The target is a YdhG-like domain-containing protein from Paenibacillaceae.

Target sequence: MTAKKDNNKTKKLTGQEQAEKFLSELNHPLKPEIEYVRNIIREANDQLSEHMKWNAPSYFIHGDDRITFNLHGKEGFRLIFHCGSKVTEHAKGKPLFEDSTELLEWLAGDRAAIRFRSLDEIELKKESLKQVVNKWIDVTKDI

Starting minibinder: HRKPRAEVERELRELRQFLRKNVPEVKTPKDLREFGDFLESNEFGGSAPFQRAVAEIRANPGMTSAELRALVERAYQEYAALYRREYAR

Backbone model:
Amino acid sequence: MTAKKDNNKTKKLTGQEQAEKFLSELNHPLKPEIEYVRNIIREANDQLSEHMKWNAPSYFIHGDDRITFNLHGKEGFRLIFHCGSKVTEHAKGKPLFEDSTELLEWLAGDRAAIRFRSLDEIELKKESLKQVVNKWIDVTKDI
Amino acid sequence: HRKPRAEVERELRELRQFLRKNVPEVKTPKDLREFGDFLESNEFGGSAPFQRAVAEIRANPGMTSAELRALVERAYQEYAALYRREYAR
């Protein structure tokens, strides 16, 4: 894949171009792992669009974010599964669904996280990650 | 478990910078709610200082940008004190 020239600061970058620029400039010990997870998300669901939110790549559908990277820390990173701008009845209740992959660590009934620390961990979780990405979108797309 | 103080201070400086980069300009109560959710999405967000900060955010939909920045800085300082006691040699 040929890298796009980043030479025109007056031209608006697309959300995907912003994420690509962010990643190209990223100084994180797990940068290759972050990029690998990004590719997994994009391969899992082609209806997701990419832009930047909270200073990290974020994935949205129908104009509202659902999966966002959190890159704080040097020993690992997280994907945050959420409902974007929507306040759901699940915020203080039961999880949106029973996660058969068991990858999700629920932060609230409508917010969850997955933590990654190494390439080996990501490879082991890859197929389950694709499943949970699609399940999250299926469950939350009409919120 | 415990680690060199220089490492603890580096981690705390990085956390402070991370927080400052992510504190939003508050234009609507939605900005506050989303930021509260953002704080909780971090491991440090489970700590007592940040749980108290999130509770204040949720209780005060009229909080201004300046008030939010001050709140986050206060939560950071309280967290940093706890972190040093727990992890610094």

Every structure here was computed, and every statement about binding rests on a predicted score for the interface, not on a measurement.

## Round 1: positions 43 and 44

Swapping E to Q at position 43 and F to Y at position 44 gave a far poorer predicted binder than the starting design, which remained the reference. In that design, loop residue E43 formed salt bridges with target R78 and R115, while F44 lay against target H72. The variant could not be docked with confidence. Losing the negative charge is a plausible cause, but the paired swaps cannot be separated.

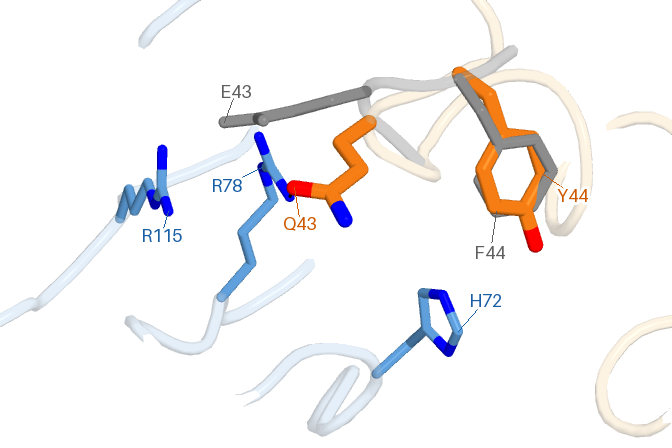
E to Q at position 43 and F to Y at position 44 near target H72, R78 and R115, with old side chains gray, new ones orange and target residues blue. In every panel, a dashed line is a polar contact in that particular model; some don't hold up in repeat predictions, and the text doesn't count them.

## Round 2: position 31

D to E at position 31 was predicted to be neutral and was not kept. Neither acid made lasting contact with the target from this spot in helix 2, so the extra length probably had little to act on.

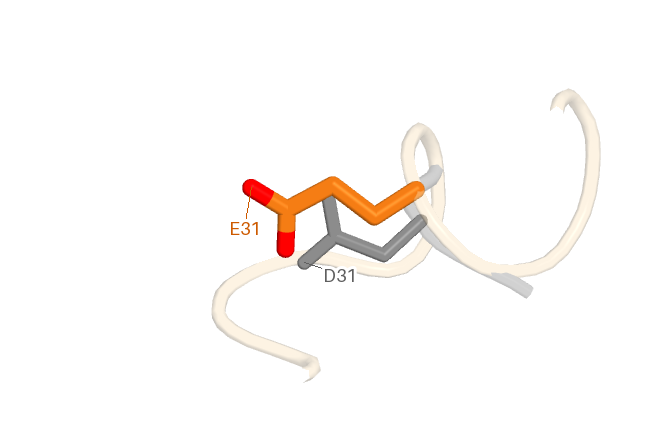
D to E at position 31, with no target residue near enough to draw.

## Round 3: positions 35 and 38

With F to Y at position 35 and F to I at position 38, the design scored far below the reference. Both helix 2 positions still packed against target W54, and binder P24 joined them. However, hydrogen bonds from binder N22 to target N55 and from binder S41 to target N70 disappeared. An added hydroxyl or a missing ring may have changed how the helix sat.

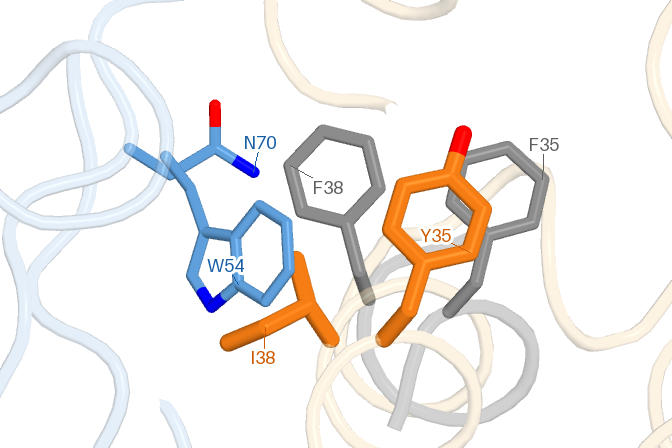
F to Y at position 35 and F to I at position 38, with target W54 and N70.

## Round 4: position 43

Y in place of E at position 43 was predicted to weaken binding greatly. The salt bridges to target R78 and R115 gave way to a complex with no reliable arrangement. This swap came alone, which suggests that a carboxylate suits these arginines much better than a neutral ring does.

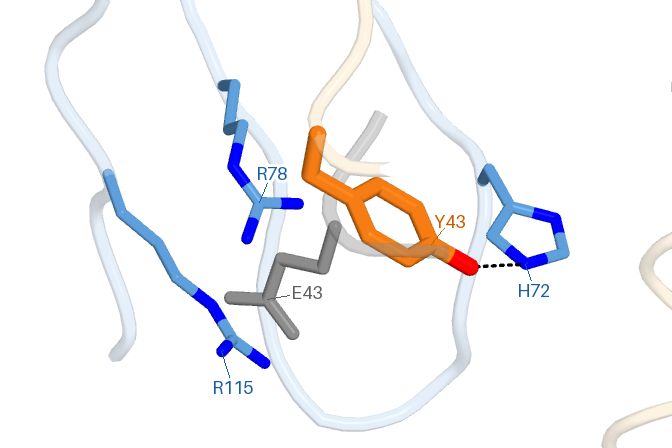
E to Y at position 43, with target H72, R78 and R115.

## Round 5: positions 33 and 44

Predicted affinity was much lower after R to S at position 33 and F to Y at position 44. From helix 2, R33 had hydrogen-bonded to the backbone of target S85 and leaned on target V87, whereas the short serine held neither. Y44 still met target H72. The visible loss was therefore at position 33, although the tyrosine may also have carried a cost.

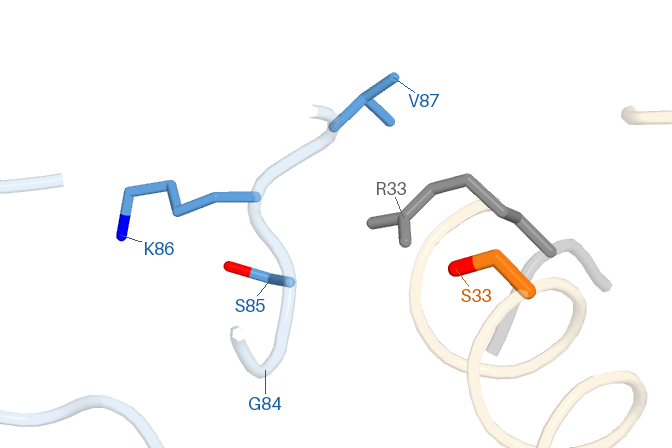
R to S at position 33, with target G84, S85, K86 and V87.

## Round 6: position 30

K to H at position 30 scored about level with the reference, which stayed in place. The lysine in helix 2 had rested against target S85, and the histidine found no regular partner. That contact apparently contributed little in this pose.

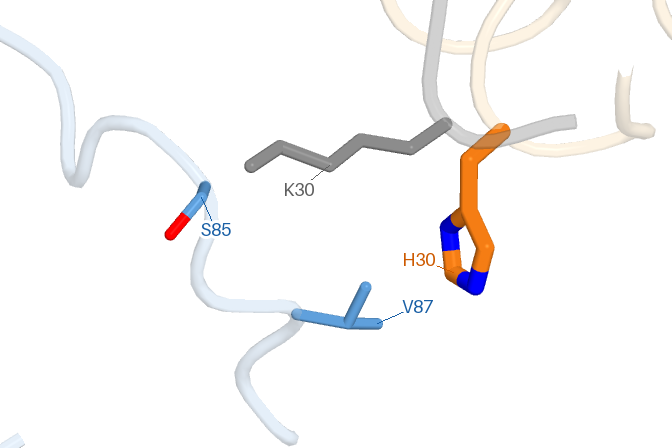
K to H at position 30, with target S85 and V87.

## Round 7: position 14

Changing E to Q at position 14 lowered predicted affinity. E14, in helix 1, had formed a salt bridge with target K74, but Q14 made no persistent contact. Glutamine has nearly the shape of glutamate without its charge, so the charge was probably what mattered.

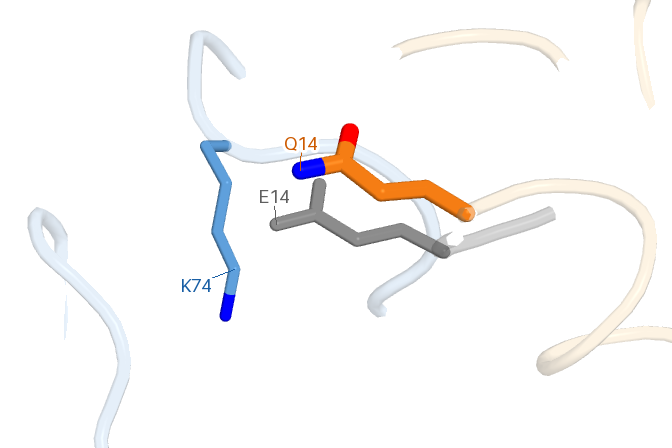
E to Q at position 14, with target K74.

## Round 8: position 25

E to Q at position 25 was predicted to strengthen binding, and this design became the reference. E25, in the loop after helix 1, had not engaged the target consistently. Q25 packed against target W54 and hydrogen-bonded to its backbone. Binder V26 also reached W54, and binder E34 settled against target G84. A neutral amide can donate a hydrogen bond and is easier to bury than a carboxylate, which may have let the loop approach.

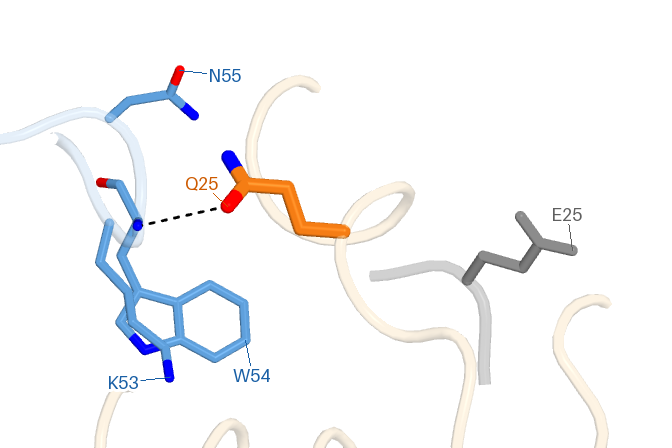
E to Q at position 25, with the old binder laid onto the new pose beside target K53, W54 and N55.

## Round 9: positions 34 and 43

The pairing of E to D at position 34 and E to G at position 43 scored far below the Q25 reference. In helix 2, D34 kept the salt bridge to target K53, but traded contacts with target G84 and S85 for packing on target W54. G43 lost the salt bridge to target R115 and only grazed target R78. Binder S41 also lost its hydrogen bonds to target N70 and R78. The result fits a need for charge at position 43, though the shorter acid at 34 may share the blame.

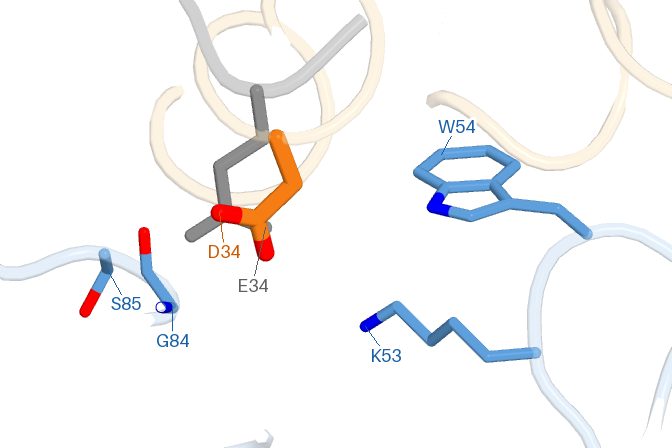
E to D at position 34, with target K53, W54, G84 and S85.

## Round 10: positions 25 and 30

Q to Y at position 25, together with K to L at position 30, made a poorer predicted binder. Y25 packed against target W54 and N55 and hydrogen-bonded to N55, but lacked the glutamine's bond to the W54 backbone. L30 touched target S85 as the lysine had. The ring may have fitted less well than the amide, though neither swap was tested alone.

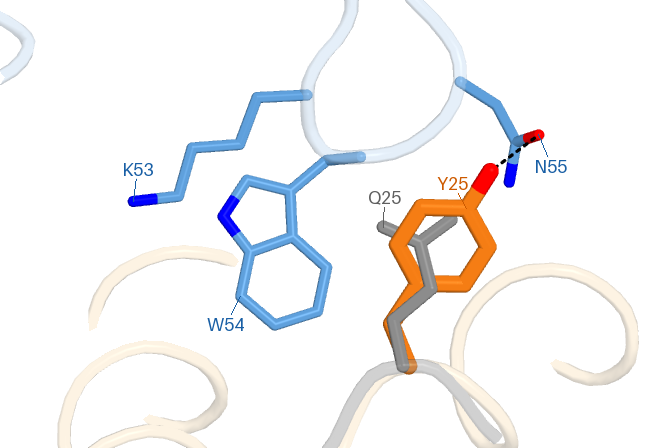
Q to Y at position 25, with target K53, W54 and N55.

## Round 11: positions 15 and 30

L to A at position 15 and K to Y at position 30 were together predicted to be strongly deleterious. L15, in helix 1, had packed against target H72, which the alanine scarcely reached. Y30 stayed on target S85 and added a hydrogen bond to target D64, while binder K21 and N22 lost theirs to target N55. The new bond evidently did not compensate, and the missing leucine bulk is one possible cause.

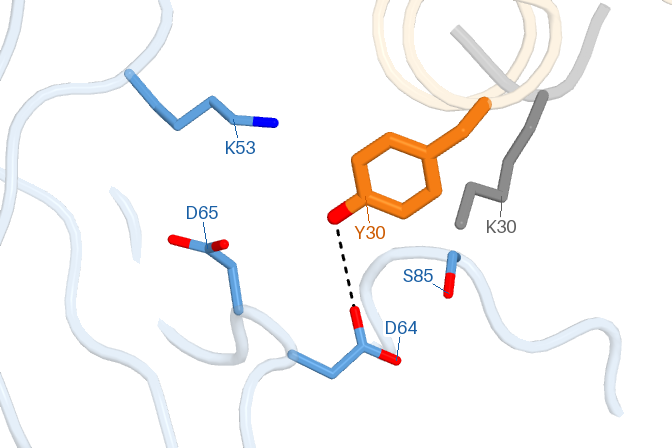
K to Y at position 30, with target K53, D64, D65 and S85.

## Round 12: positions 30 and 38

A design carrying K to Y at position 30 and F to V at position 38 scored well below the reference, by a large margin. Y30 still met target S85, and V38 still met target W54. Binder D31 gained a salt bridge with target K53, but binder K21 and R33 lost hydrogen bonds to target N55 and S85, respectively. As in round 3, a smaller, branched residue at 38 accompanied a steep drop, although again it did not come alone.

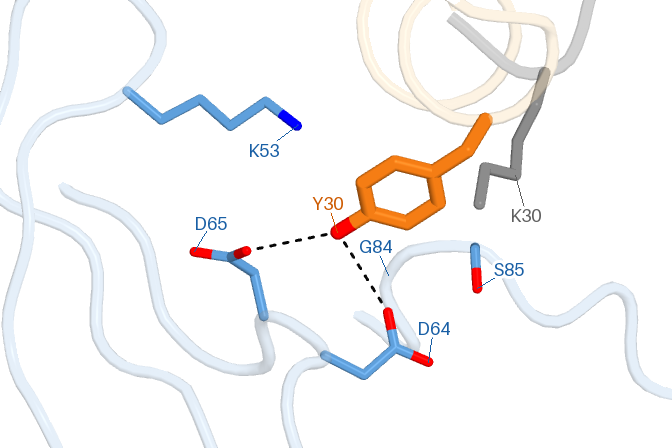
K to Y at position 30, with target K53, D64, D65, G84 and S85.

## Round 13: positions 21 and 43

K to L at position 21 plus E to W at position 43 was predicted to weaken binding sharply. L21, in helix 1, only brushed target N55, where K21 had made a backbone hydrogen bond. W43 gave up the salt bridge to target R115 and lay against target H72, a contact that binder F44 lost. The indole may thus have displaced its neighbor as well as removing the charge, though its share of the drop is unknown.

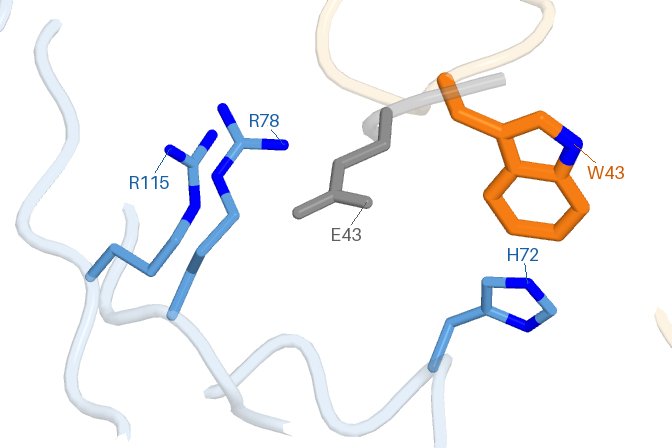
E to W at position 43, with target H72, R78 and R115.

## Round 14: positions 21 and 35

Swapping K to H at position 21 and F to W at position 35 left predicted affinity far lower. H21 hardly touched target N55, and W35 lost the phenylalanine's hold on target W54. Binder N22 and Q25 came away from W54 too. The larger ring may not have fitted the group of side chains around that tryptophan, but H21 could also have contributed.

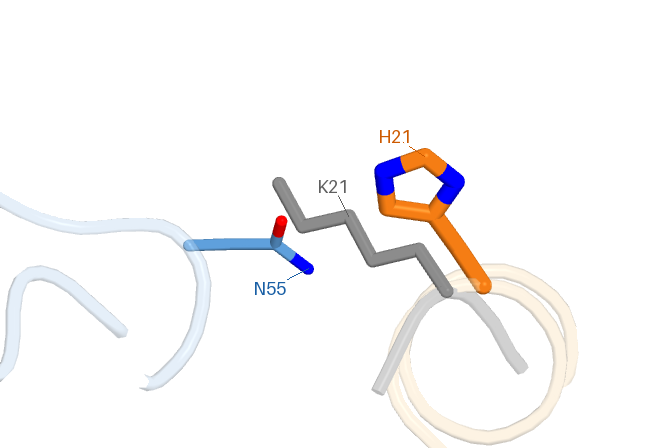
K to H at position 21, with target N55.

## Round 15: position 31

D to E at position 31, now made in the Q25 design, scored below the reference. D31 had only skimmed target W54, and E31 had no stable contact. The larger change was indirect, as binder Q25 and V26 both left W54. A swap that was neutral in round 2 may have become costly once the loop was engaged nearby.

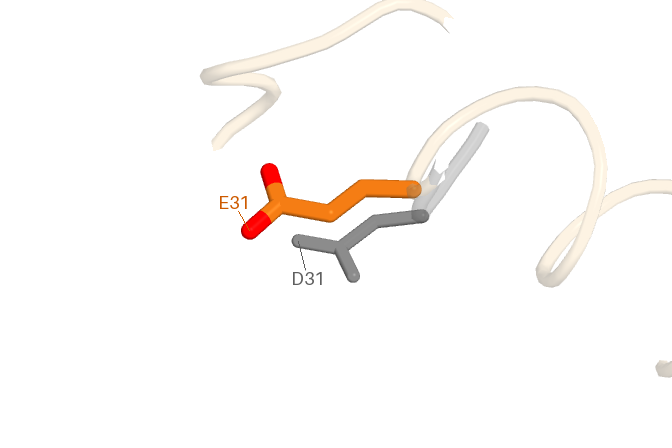
D to E at position 31, with no target residue close enough to appear.

## Round 16: position 38

F to W at position 38 left predicted binding essentially unchanged and was not adopted. W38 packed against target W54 as F38 had, suggesting that either large aromatic can serve here. Binder S41 lost its hydrogen bond to target N70, so that loss alone is unlikely to explain the earlier drops.

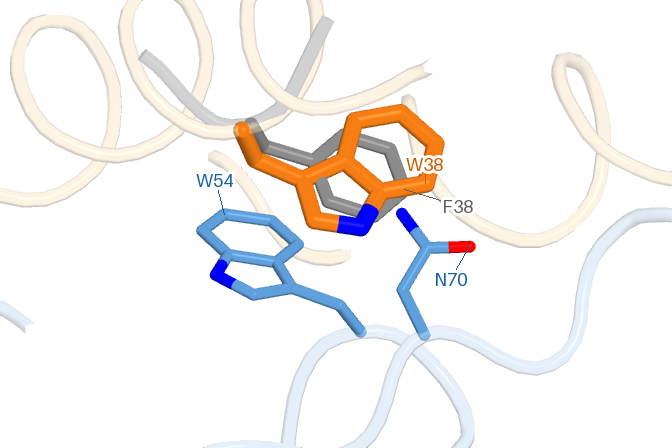
F to W at position 38, with target W54 and N70.

## Round 17: positions 22 and 37

N to G at position 22 with D to G at position 37 gave a better predicted binder, which became the reference. N22, in helix 1, had packed on target W54 and hydrogen-bonded to target N55. D37, in helix 2, had formed a salt bridge with target R111. The glycines made only glancing contacts, G22 with W54 and N55 and G37 with target G84, and the binder shifted.

In the new pose, binder F18 reached target N70, while binder K30 formed a salt bridge with target D64 and a hydrogen bond to the backbone of target G63. Binder Q25 left W54, and binder K21 lost its hydrogen bond to N55. Removing side chains may have made room for a better overall fit, but neither glycine can be credited separately.

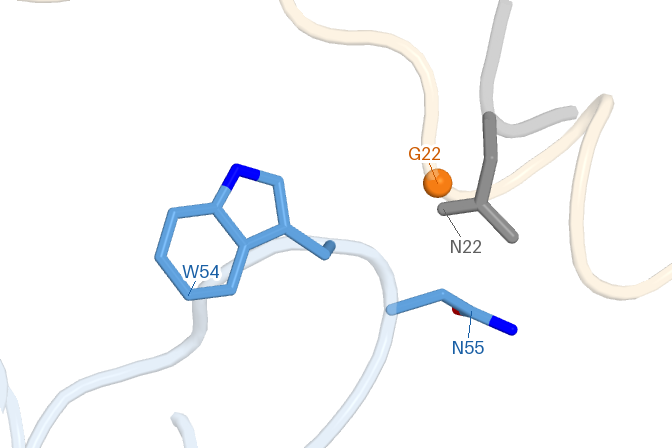
N to G at position 22, with target W54 and N55.

## Round 18: position 41

S to R at position 41 scored far below the new reference. S41, in helix 2, had sat against target R111. R41 kept that contact, reached target I80 and H82, and hydrogen-bonded to H82. Yet binder K30 lost its salt bridge to target D64, and binder R33 left target S85. A long, positive side chain beside a target arginine probably pushed the helix out of position.

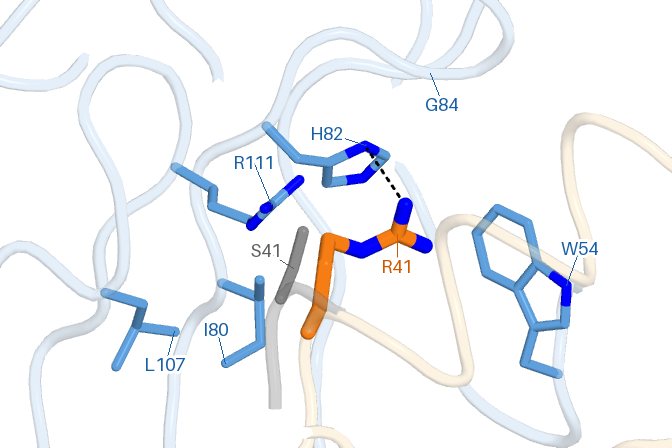
S to R at position 41, with target W54, I80, H82, G84, L107 and R111.

## Round 19: position 15

L to I at position 15 was predicted to be highly deleterious. The isoleucine made only marginal contact with target H72, and binder F18 and K21 lost their packing on target N70 and N55, respectively. Binder Q25 returned to target W54, but that was not enough. Isoleucine branches closer to the backbone, so, like alanine in round 11, it probably lacked the reach of leucine.

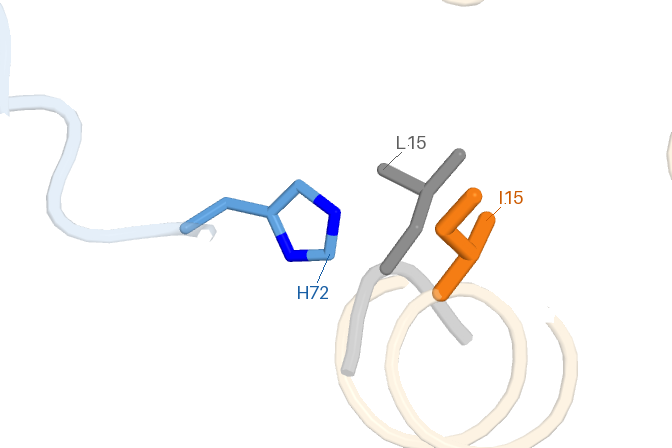
L to I at position 15, with target H72.

## The resulting design

The best design came from round 17 and carried N to G at position 22, E to Q at position 25 and D to G at position 37. It scored far above the starting design, with a confidently predicted interface.

Final minibinder: HRKPRAEVERELRELRQFLRKGVPQVKTPKDLREFGGFLESNEFGGSAPFQRAVAEIRANPGMTSAELRALVERAYQEYAALYRREYAR

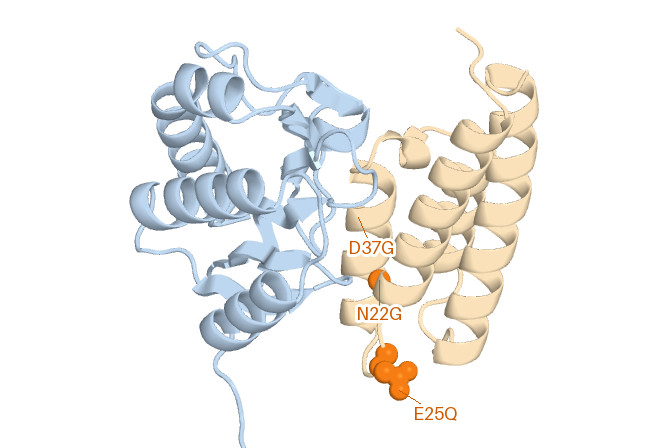
The whole final complex, with the target pale blue, the binder pale orange and side chains that differ from the start as orange spheres.

## What this target wants from a binder

The predictions favor acids facing the target's basic residues. Binder E43 paired with target R78 in the final pose, and every design that replaced it scored far lower, though only tyrosine was tried alone. Binder E14 was preferred to glutamine near target K74. Binder E34 paired with target K53, and binder K30 supplied a positive charge for target D64 after the pose shifted.

They also favor well-fitted nonpolar packing. Target H72 was met by binder L15 and F18, with leucine clearly preferred to isoleucine at 15. Target W54 was met by binder F35 and F38, and tryptophan was tolerated at 38. Designs with smaller branched residues at 38, or larger rings at 35, had much lower predicted affinity, although all carried a second swap.

Elsewhere on the binder, the predictions favor a small residue at 41, with arginine to be avoided beside target R111, and glycines at 22 and 37 as a pair. Glutamine at 25 helped in the earlier pose, but its role in the final one is unclear. Extra contacts often came with poorer predicted binding, so a swap is best judged by what it does to the whole interface.